The surface this nanobody covers on its target, a host attachment protein from Bacteroidota, is built from helices and a neighboring strand, with hydrophobic side chains exposed among polar and acidic ones. All structures and outcomes described here come from computation, and none from measurement.

Target sequence: MKTTKKLGIWMDHSMAHLMEFTSKHFEIETIESKLNNQEKNTNSAKSENSNFSKEKKQLFDYYKKIGEAIKNYKRVILFGPTDAKIELFNFLSEDTRFLKIKFEIKDTDKMTENQQHSFVKEYFSRA

Starting nanobody: DVQLVESGGGLVQPGGSLRLSCAASGFTFNDYNMGWFRQAPGKEREFIGSIVSGTDNTMYAVSEKGRFTISRDNSKNTLYLQMNSLRPEDTAVYYCAAMRIRGRGYTFYWGQGTLVTVSS

Backbone model:
Amino acid sequence: MKTTKKLGIWMDHSMAHLMEFTSKHFEIETIESKLNNQEKNTNSAKSENSNFSKEKKQLFDYYKKIGEAIKNYKRVILFGPTDAKIELFNFLSEDTRFLKIKFEIKDTDKMTENQQHSFVKEYFSRA
Amino acid sequence: DVQLVESGGGLVQPGGSLRLSCAASGFTFNDYNMGWFRQAPGKEREFIGSIVSGTDNTMYAVSEKGRFTISRDNSKNTLYLQMNSLRPEDTAVYYCAAMRIRGRGYTFYWGQGTLVTVSS
Repeated sequence: MKTTKKLGIWMDHSMAHLMEFTSKHFEIETIESKLNNQEKNTNSAKSENSNFSKEKKQLFDYYKKIGEAIKNYKRVILFGPTDAKIELFNFLSEDTRFLKIKFEIKDTDKMTENQQHSFVKEYFSRA
Repeated sequence: DVQLVESGGGLVQPGGSLRLSCAASGFTFNDYNMGWFRQAPGKEREFIGSIVSGTDNTMYAVSEKGRFTISRDNSKNTLYLQMNSLRPEDTAVYYCAAMRIRGRGYTFYWGQGTLVTVSS
């Protein structure tokens, strides 16, 4: 019997909640973008060009970490309130390791963690 | 000059079907993920689906699953959206997009849109 690995990801540009759905229970992992902190605390006057490059690198590092965490799943539902999920999909599509994953997307409003869990359970219980 | 020109929009009855086309020029068509978005009056732009560059692999928004089909003809540099079982809530301006994210950049090109009205 084949077991299809299934994952729900609620995400925006700051964080991703990875929720593995199994027949008995949920497993949850959180990946945070360093963009969440912005690093605007300070006192560095020469950091303008650094900040632009650093923000871009942080965003791609965030998507890269998500990719490494999901590479062995067969079905992934991406949901959340921003375009981050579409950006992630486009980022991963350049890498052949992810071509066999079936991705779907749902635009949603901001959700509590309980709402996120309920969404993932309902989504995969139908399939 | 990058151009994406949508066509095929119009008035259609509920339950009907419509096929949209997006003619692309000014870039290497097969290097970009191609996709469809829509925006209904007073709402934010909504992702419909895309087709992965260099492949026939597609990805769809959940709400459009089973009703909409994305395809392309690389010989004509044209992206298609086949829409079936149309409902009044599908009324929107539909946009074609060319999308590429690589380690060096983040590119979205947009068409001007074509209006689809679903009304009895």

Residues are numbered sequentially along each chain, without an antibody scheme. At the start, the binder's framework and CDR2 cover target Ile86, Phe89 and the strand around Phe103. CDR1 hydrogen-bonds to target Asn90 and Ser93, while CDR3 reaches Phe60, Glu87 and Phe91. Each candidate is one swap away from the current lead, the best design so far.

The first candidate, Met59Phe, changes a CDR2 methionine that rests against target Phe89, Phe103 and Ile105. The calculation strongly disfavors it. No reliable binding pose emerges, perhaps because a rigid ring cannot fit where the flexible methionine does.

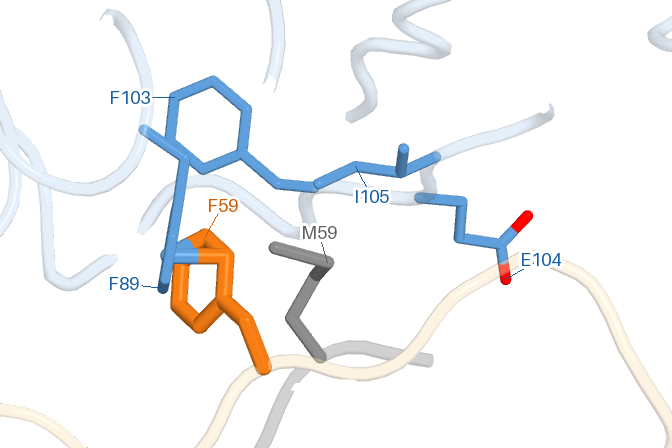
Met59Phe is shown with the old side chain in gray, the new one in orange, and target Phe89, Phe103, Glu104 and Ile105 in blue. Each close-up shows one of several predicted models, with close polar atoms joined by dashes; the discussion ignores those that don't recur across predictions.

Ile101Trp replaces a CDR3 isoleucine that touches target Phe60, Glu87, Asn90 and Phe91. This swap is predicted to strengthen binding, and the candidate becomes the current lead. Tryptophan keeps Phe60 and Phe91 and reaches target Tyr63. Its broad ring probably fills this aromatic patch well enough to outweigh the loss of a salt bridge between binder Arg102 and target Glu94.

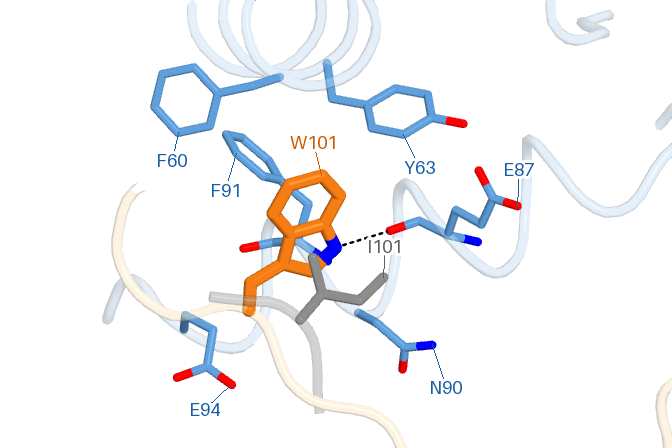
Ile101Trp appears with target Phe60, Tyr63, Glu87, Asn90 and Phe91.

Trp101Asp puts a short acidic side chain in place of the ring lying against target Phe60, Tyr63 and Phe91. Predicted binding weakens sharply, and the binder cannot be placed with confidence. Aspartate offers little nonpolar surface, and burying its charge among aromatic rings is likely to be costly.

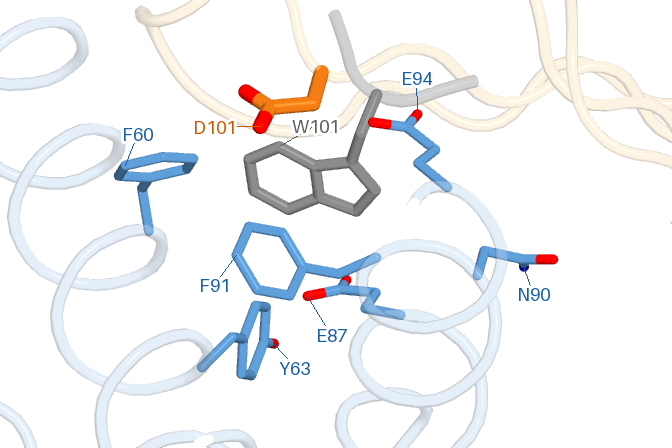
Trp101Asp is drawn beside target Phe60, Tyr63, Glu87 and Phe91.

Met59Phe is now tried with Trp101 present, the methionine still touching target Phe89, Phe103 and Ile105. Again the swap is heavily disfavored by the calculation, with no dependable pose. The same result in two backgrounds suggests a problem of local fit.

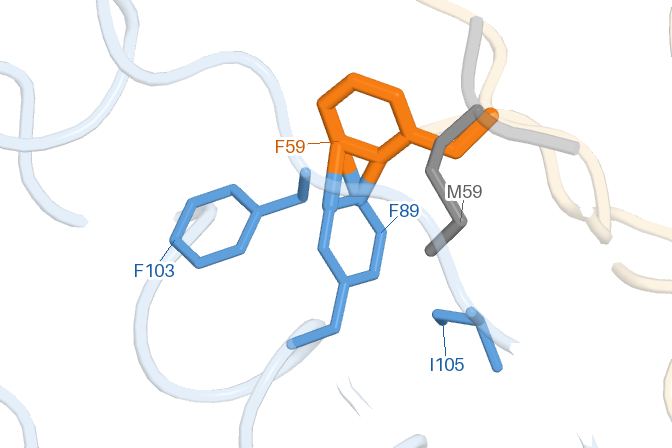
Met59Phe is seen with target Phe89, Phe103 and Ile105.

Trp101Leu offers target Phe60, Tyr63 and Phe91 a smaller hydrophobic partner than the tryptophan they contact. The calculation disfavors it, so Trp101 stays. With the pose uncertain there are no new contacts to read, but hydrophobicity alone seems not to replace a large, flat ring.

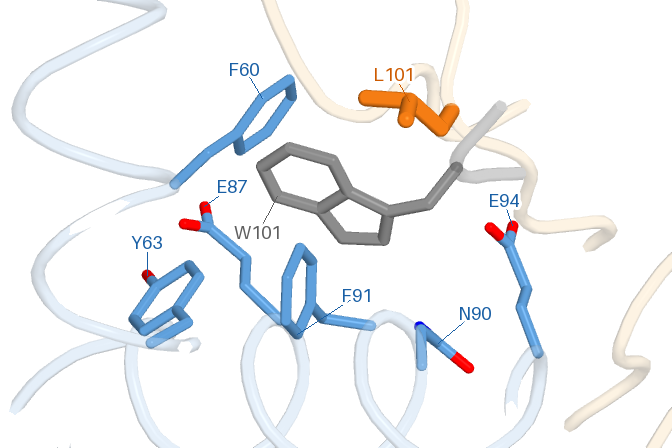
Trp101Leu is shown among target Phe60, Tyr63, Asn90 and Phe91.

Gly105Ile adds a side chain at a CDR3 position that has no consistent contact with the target. Binding is predicted to strengthen greatly, and this candidate takes over as the current lead. The isoleucine lies against target Lys54 and Glu55, and its neighbors engage too. Binder Arg104 forms a backbone hydrogen bond with target Lys56, binder Trp101 touches that same lysine, and binder Tyr106 meets target Phe52. Glycine is very flexible, whereas beta-branched isoleucine prefers an extended backbone, so the swap may help CDR3 line up as a strand beside this target segment.

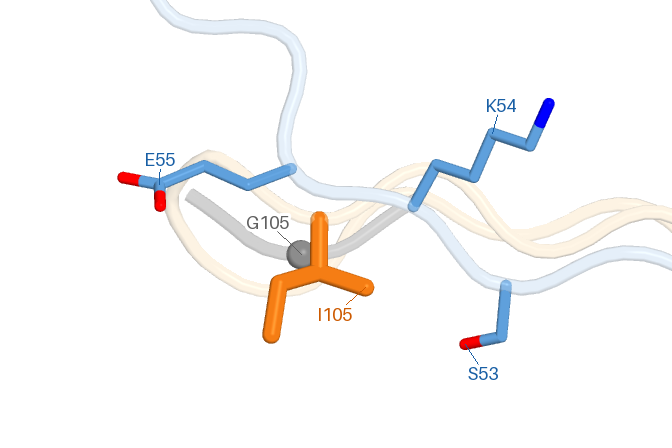
Gly105Ile appears beside target Ser53, Lys54 and Glu55.

Tyr109Asn shrinks a CDR3 residue that leans on Asn51 in a target loop. Predicted binding is essentially unchanged, and the current lead stands. Asparagine keeps that contact, suggesting the ring is dispensable, although binder Trp110 loses its contacts with target Glu48 and Ser50.

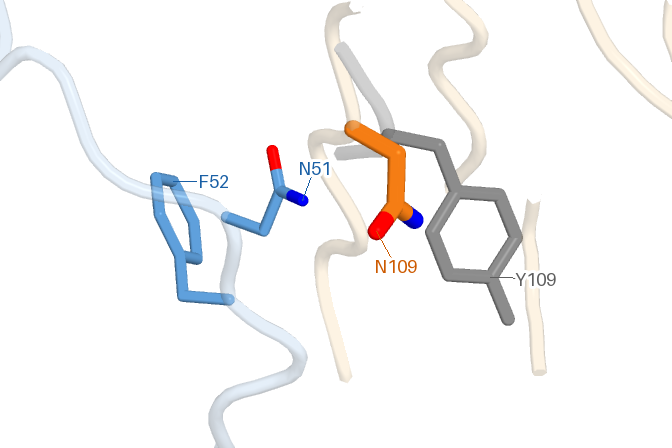
Tyr109Asn is drawn with target Asn51 and Phe52.

Arg104Lys exchanges one positive CDR3 side chain for another. The arginine pairs through its backbone with target Lys56 and touches Phe60 and the similarly charged Lys57. The calculation has no real preference, and arginine is retained. Lysine preserves both the backbone bond and the packing, which probably explains the tie.

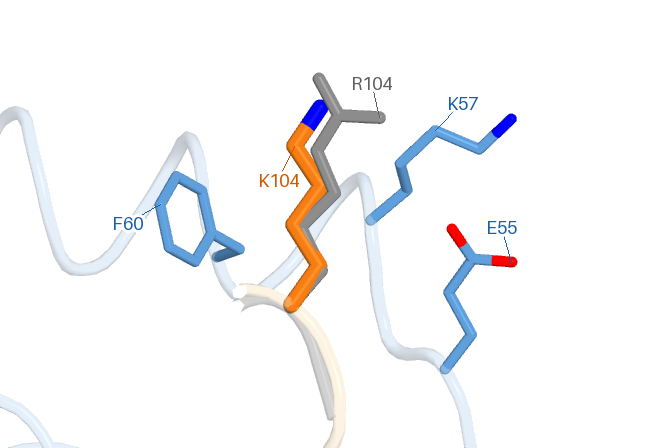
Arg104Lys is shown near target Glu55, Lys57 and Phe60.

Arg104Ser removes the charge and most of the length from the same residue alongside target Lys56, Lys57 and Phe60. This too leaves predicted binding about level and is not carried forward. Serine maintains the backbone bond and packing and adds a hydrogen bond to target Glu55. Together, these swaps suggest that the backbone matters more here than the side chain.

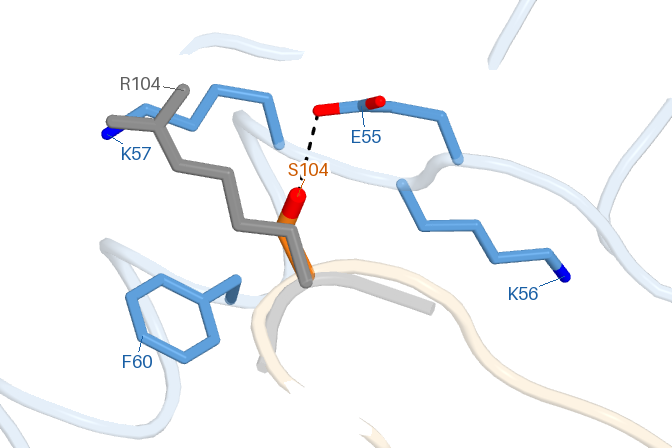
Arg104Ser appears with target Glu55, Lys56, Lys57 and Phe60.

Trp101Ile restores the starting residue. In the current lead, the tryptophan touches target Lys56, Leu59, Phe60, Tyr63, Asn90 and Phe91 and hydrogen-bonds to the backbone of Glu87. The reversal is predicted to weaken binding greatly. Isoleucine reaches only Glu87, Asn90 and Phe91, while binder Ile105 loses target Lys54 and binder Tyr106 loses its packing against target Phe52 and Glu87. Tryptophan appears to bridge two helices and to steady the rest of CDR3 as well.

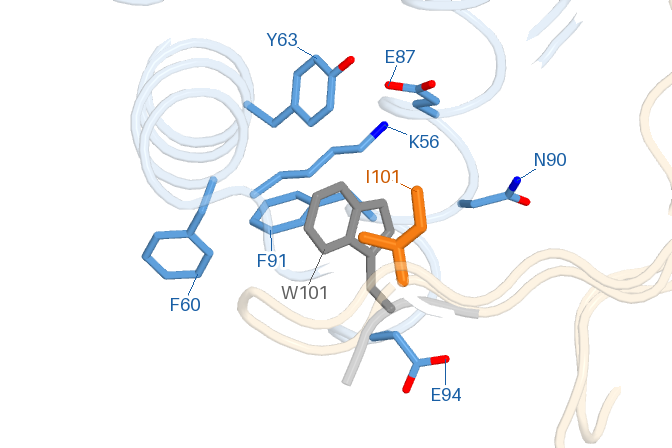
Trp101Ile is seen with target Lys56, Phe60, Tyr63, Glu87, Asn90 and Phe91.

Tyr109Leu puts an aliphatic side chain where tyrosine meets target Asn51. In the calculation the swap is roughly neutral, so tyrosine remains. Leucine also touches Asn51, consistent with a tolerant position, and a salt bridge between binder Arg45 and target Asp83 disappears at no evident cost.

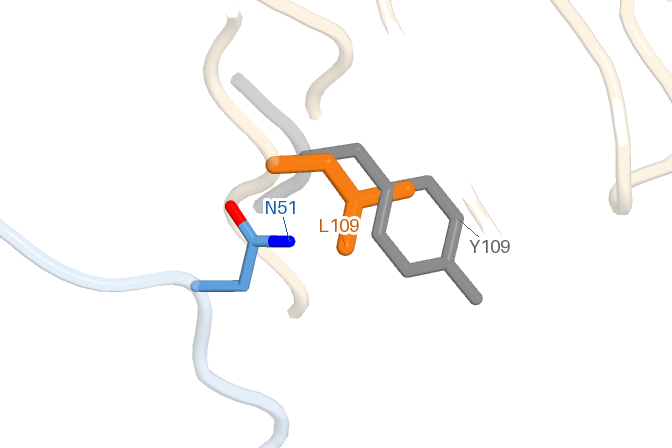
Tyr109Leu is drawn next to target Asn51.

Tyr106Ile alters a CDR3 tyrosine that contacts target Phe52, Lys56 and Glu87, hydrogen-bonds to Asn90, and pairs with the backbone of Lys54. A large drop in predicted binding follows. Isoleucine keeps only Glu87, and the backbone bond from binder Arg104 to target Lys56 is also lost. New contacts elsewhere, such as binder Phe108 against target Glu87, do not compensate. The long, hydroxyl-tipped tyrosine probably ties the target's strand and helix together in a way isoleucine cannot.

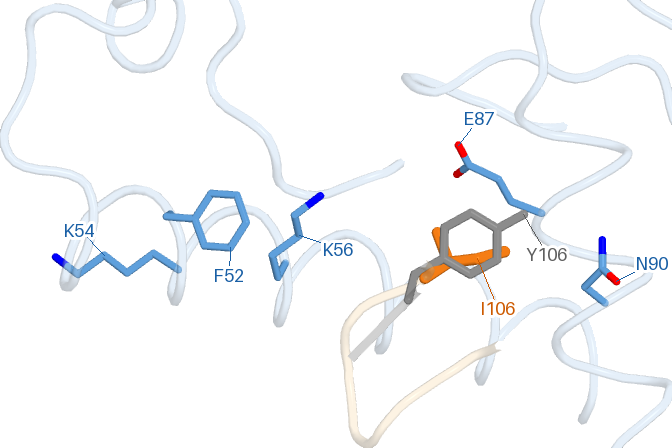
Tyr106Ile appears among target Phe52, Lys54, Lys56, Glu87 and Asn90.

Phe108Glu introduces an acid at a CDR3 position that rests against target Phe52 and pairs with its backbone. The calculation favors this candidate, making it the current lead. Glutamate retains both interactions, but it sits near the like charge of target Glu87, and contacts from binder Ile105 to target Glu55 and from binder Trp110 to target Glu48 are lost. These contacts do not explain the gain.

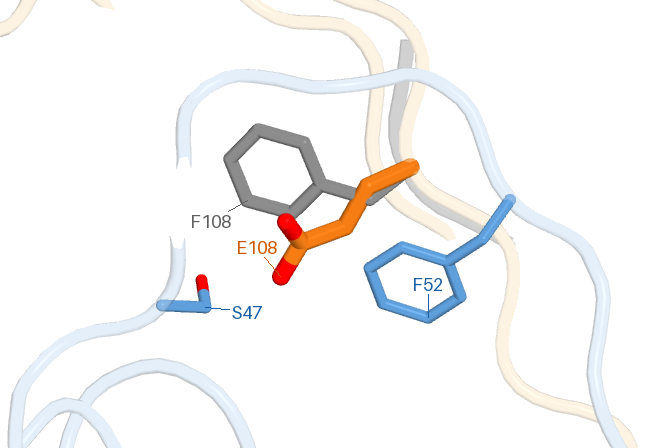
Phe108Glu is shown with target Ser47 and Phe52.

Arg100Trp places a bulky ring at a CDR3 position that only grazes target Glu94. Binding is expected to be much weaker. Tryptophan likewise just brushes Glu94, and despite some gains elsewhere, binder Arg45 loses its hydrogen bonds to target Lys46, Ser47 and Asn49. The ring may shift how the binder sits, since the local contact offers no explanation.

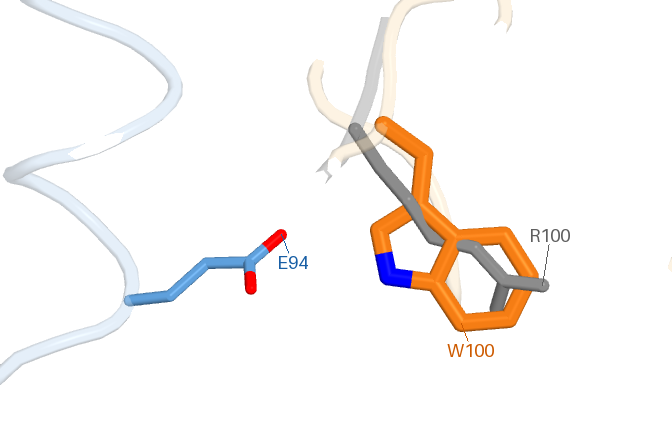
Arg100Trp is drawn beside target Glu94.

Arg100His tries a smaller, more polar ring in place of the arginine skimming target Glu94. The prediction hardly moves, and the current lead is kept. Histidine makes similarly marginal contact, while binder Ile105 regains target Glu55. Its smaller size may make it easier to accommodate than tryptophan.

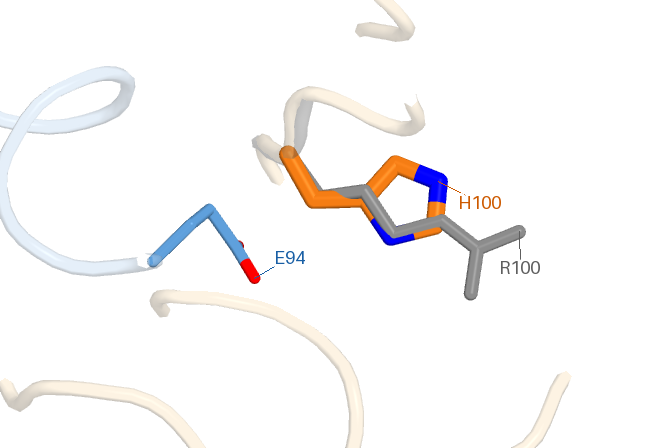
Arg100His appears with target Glu94.

Arg100Lys keeps the positive charge of that arginine at the fringe of target Glu94. The calculation neither favors nor disfavors it, so arginine stays. Lysine does form a salt bridge with Glu94, but such pairs often yield little at the edge of an interface, where water competes for both charges.

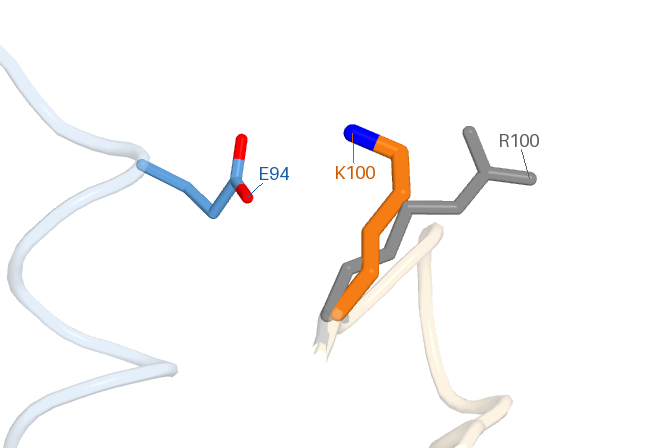
Arg100Lys is seen alongside target Glu94.

The best design overall is Ile101Trp + Gly105Ile + Phe108Glu. It is predicted to bind much more strongly than the starting nanobody, and its interface is modelled with confidence.

Final nanobody: DVQLVESGGGLVQPGGSLRLSCAASGFTFNDYNMGWFRQAPGKEREFIGSIVSGTDNTMYAVSEKGRFTISRDNSKNTLYLQMNSLRPEDTAVYYCAAMRWRGRIYTEYWGQGTLVTVSS

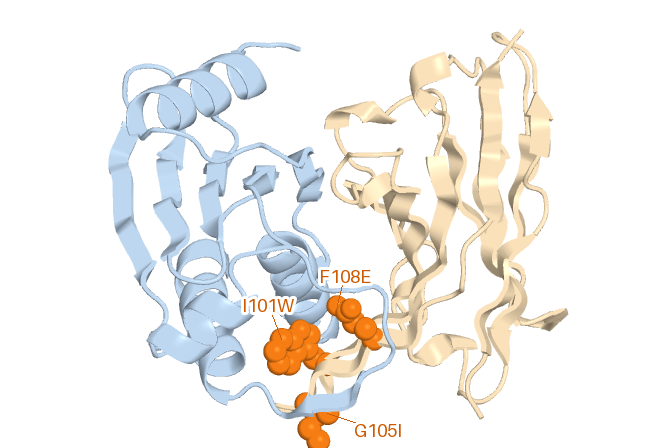
The whole final complex is shown with the target in pale blue, the binder in pale orange, and the side chains of Ile101Trp + Gly105Ile + Phe108Glu as orange spheres.

Against this target, the predictions favor a CDR3 that anchors on the helices and pairs its backbone with the target strand from Phe52 to Lys56. Binder position 101 does best with tryptophan, whose large ring covers target Phe60, Tyr63 and Phe91. Binder position 105 prefers isoleucine to glycine, and position 106 prefers a tyrosine that reaches both target Phe52 and Asn90. Glutamate is favored over phenylalanine at binder position 108, for reasons that remain unclear. In CDR2, a flexible methionine at position 59 suits the patch around target Phe89 and Phe103.

Binder positions 104 and 109 accept the alternatives tried, and position 100 accepts histidine or lysine, all without clear gain. The changes to avoid in the binder, according to the predictions, are phenylalanine at 59, tryptophan at 100, a smaller aliphatic or acidic residue at 101, and isoleucine at 106.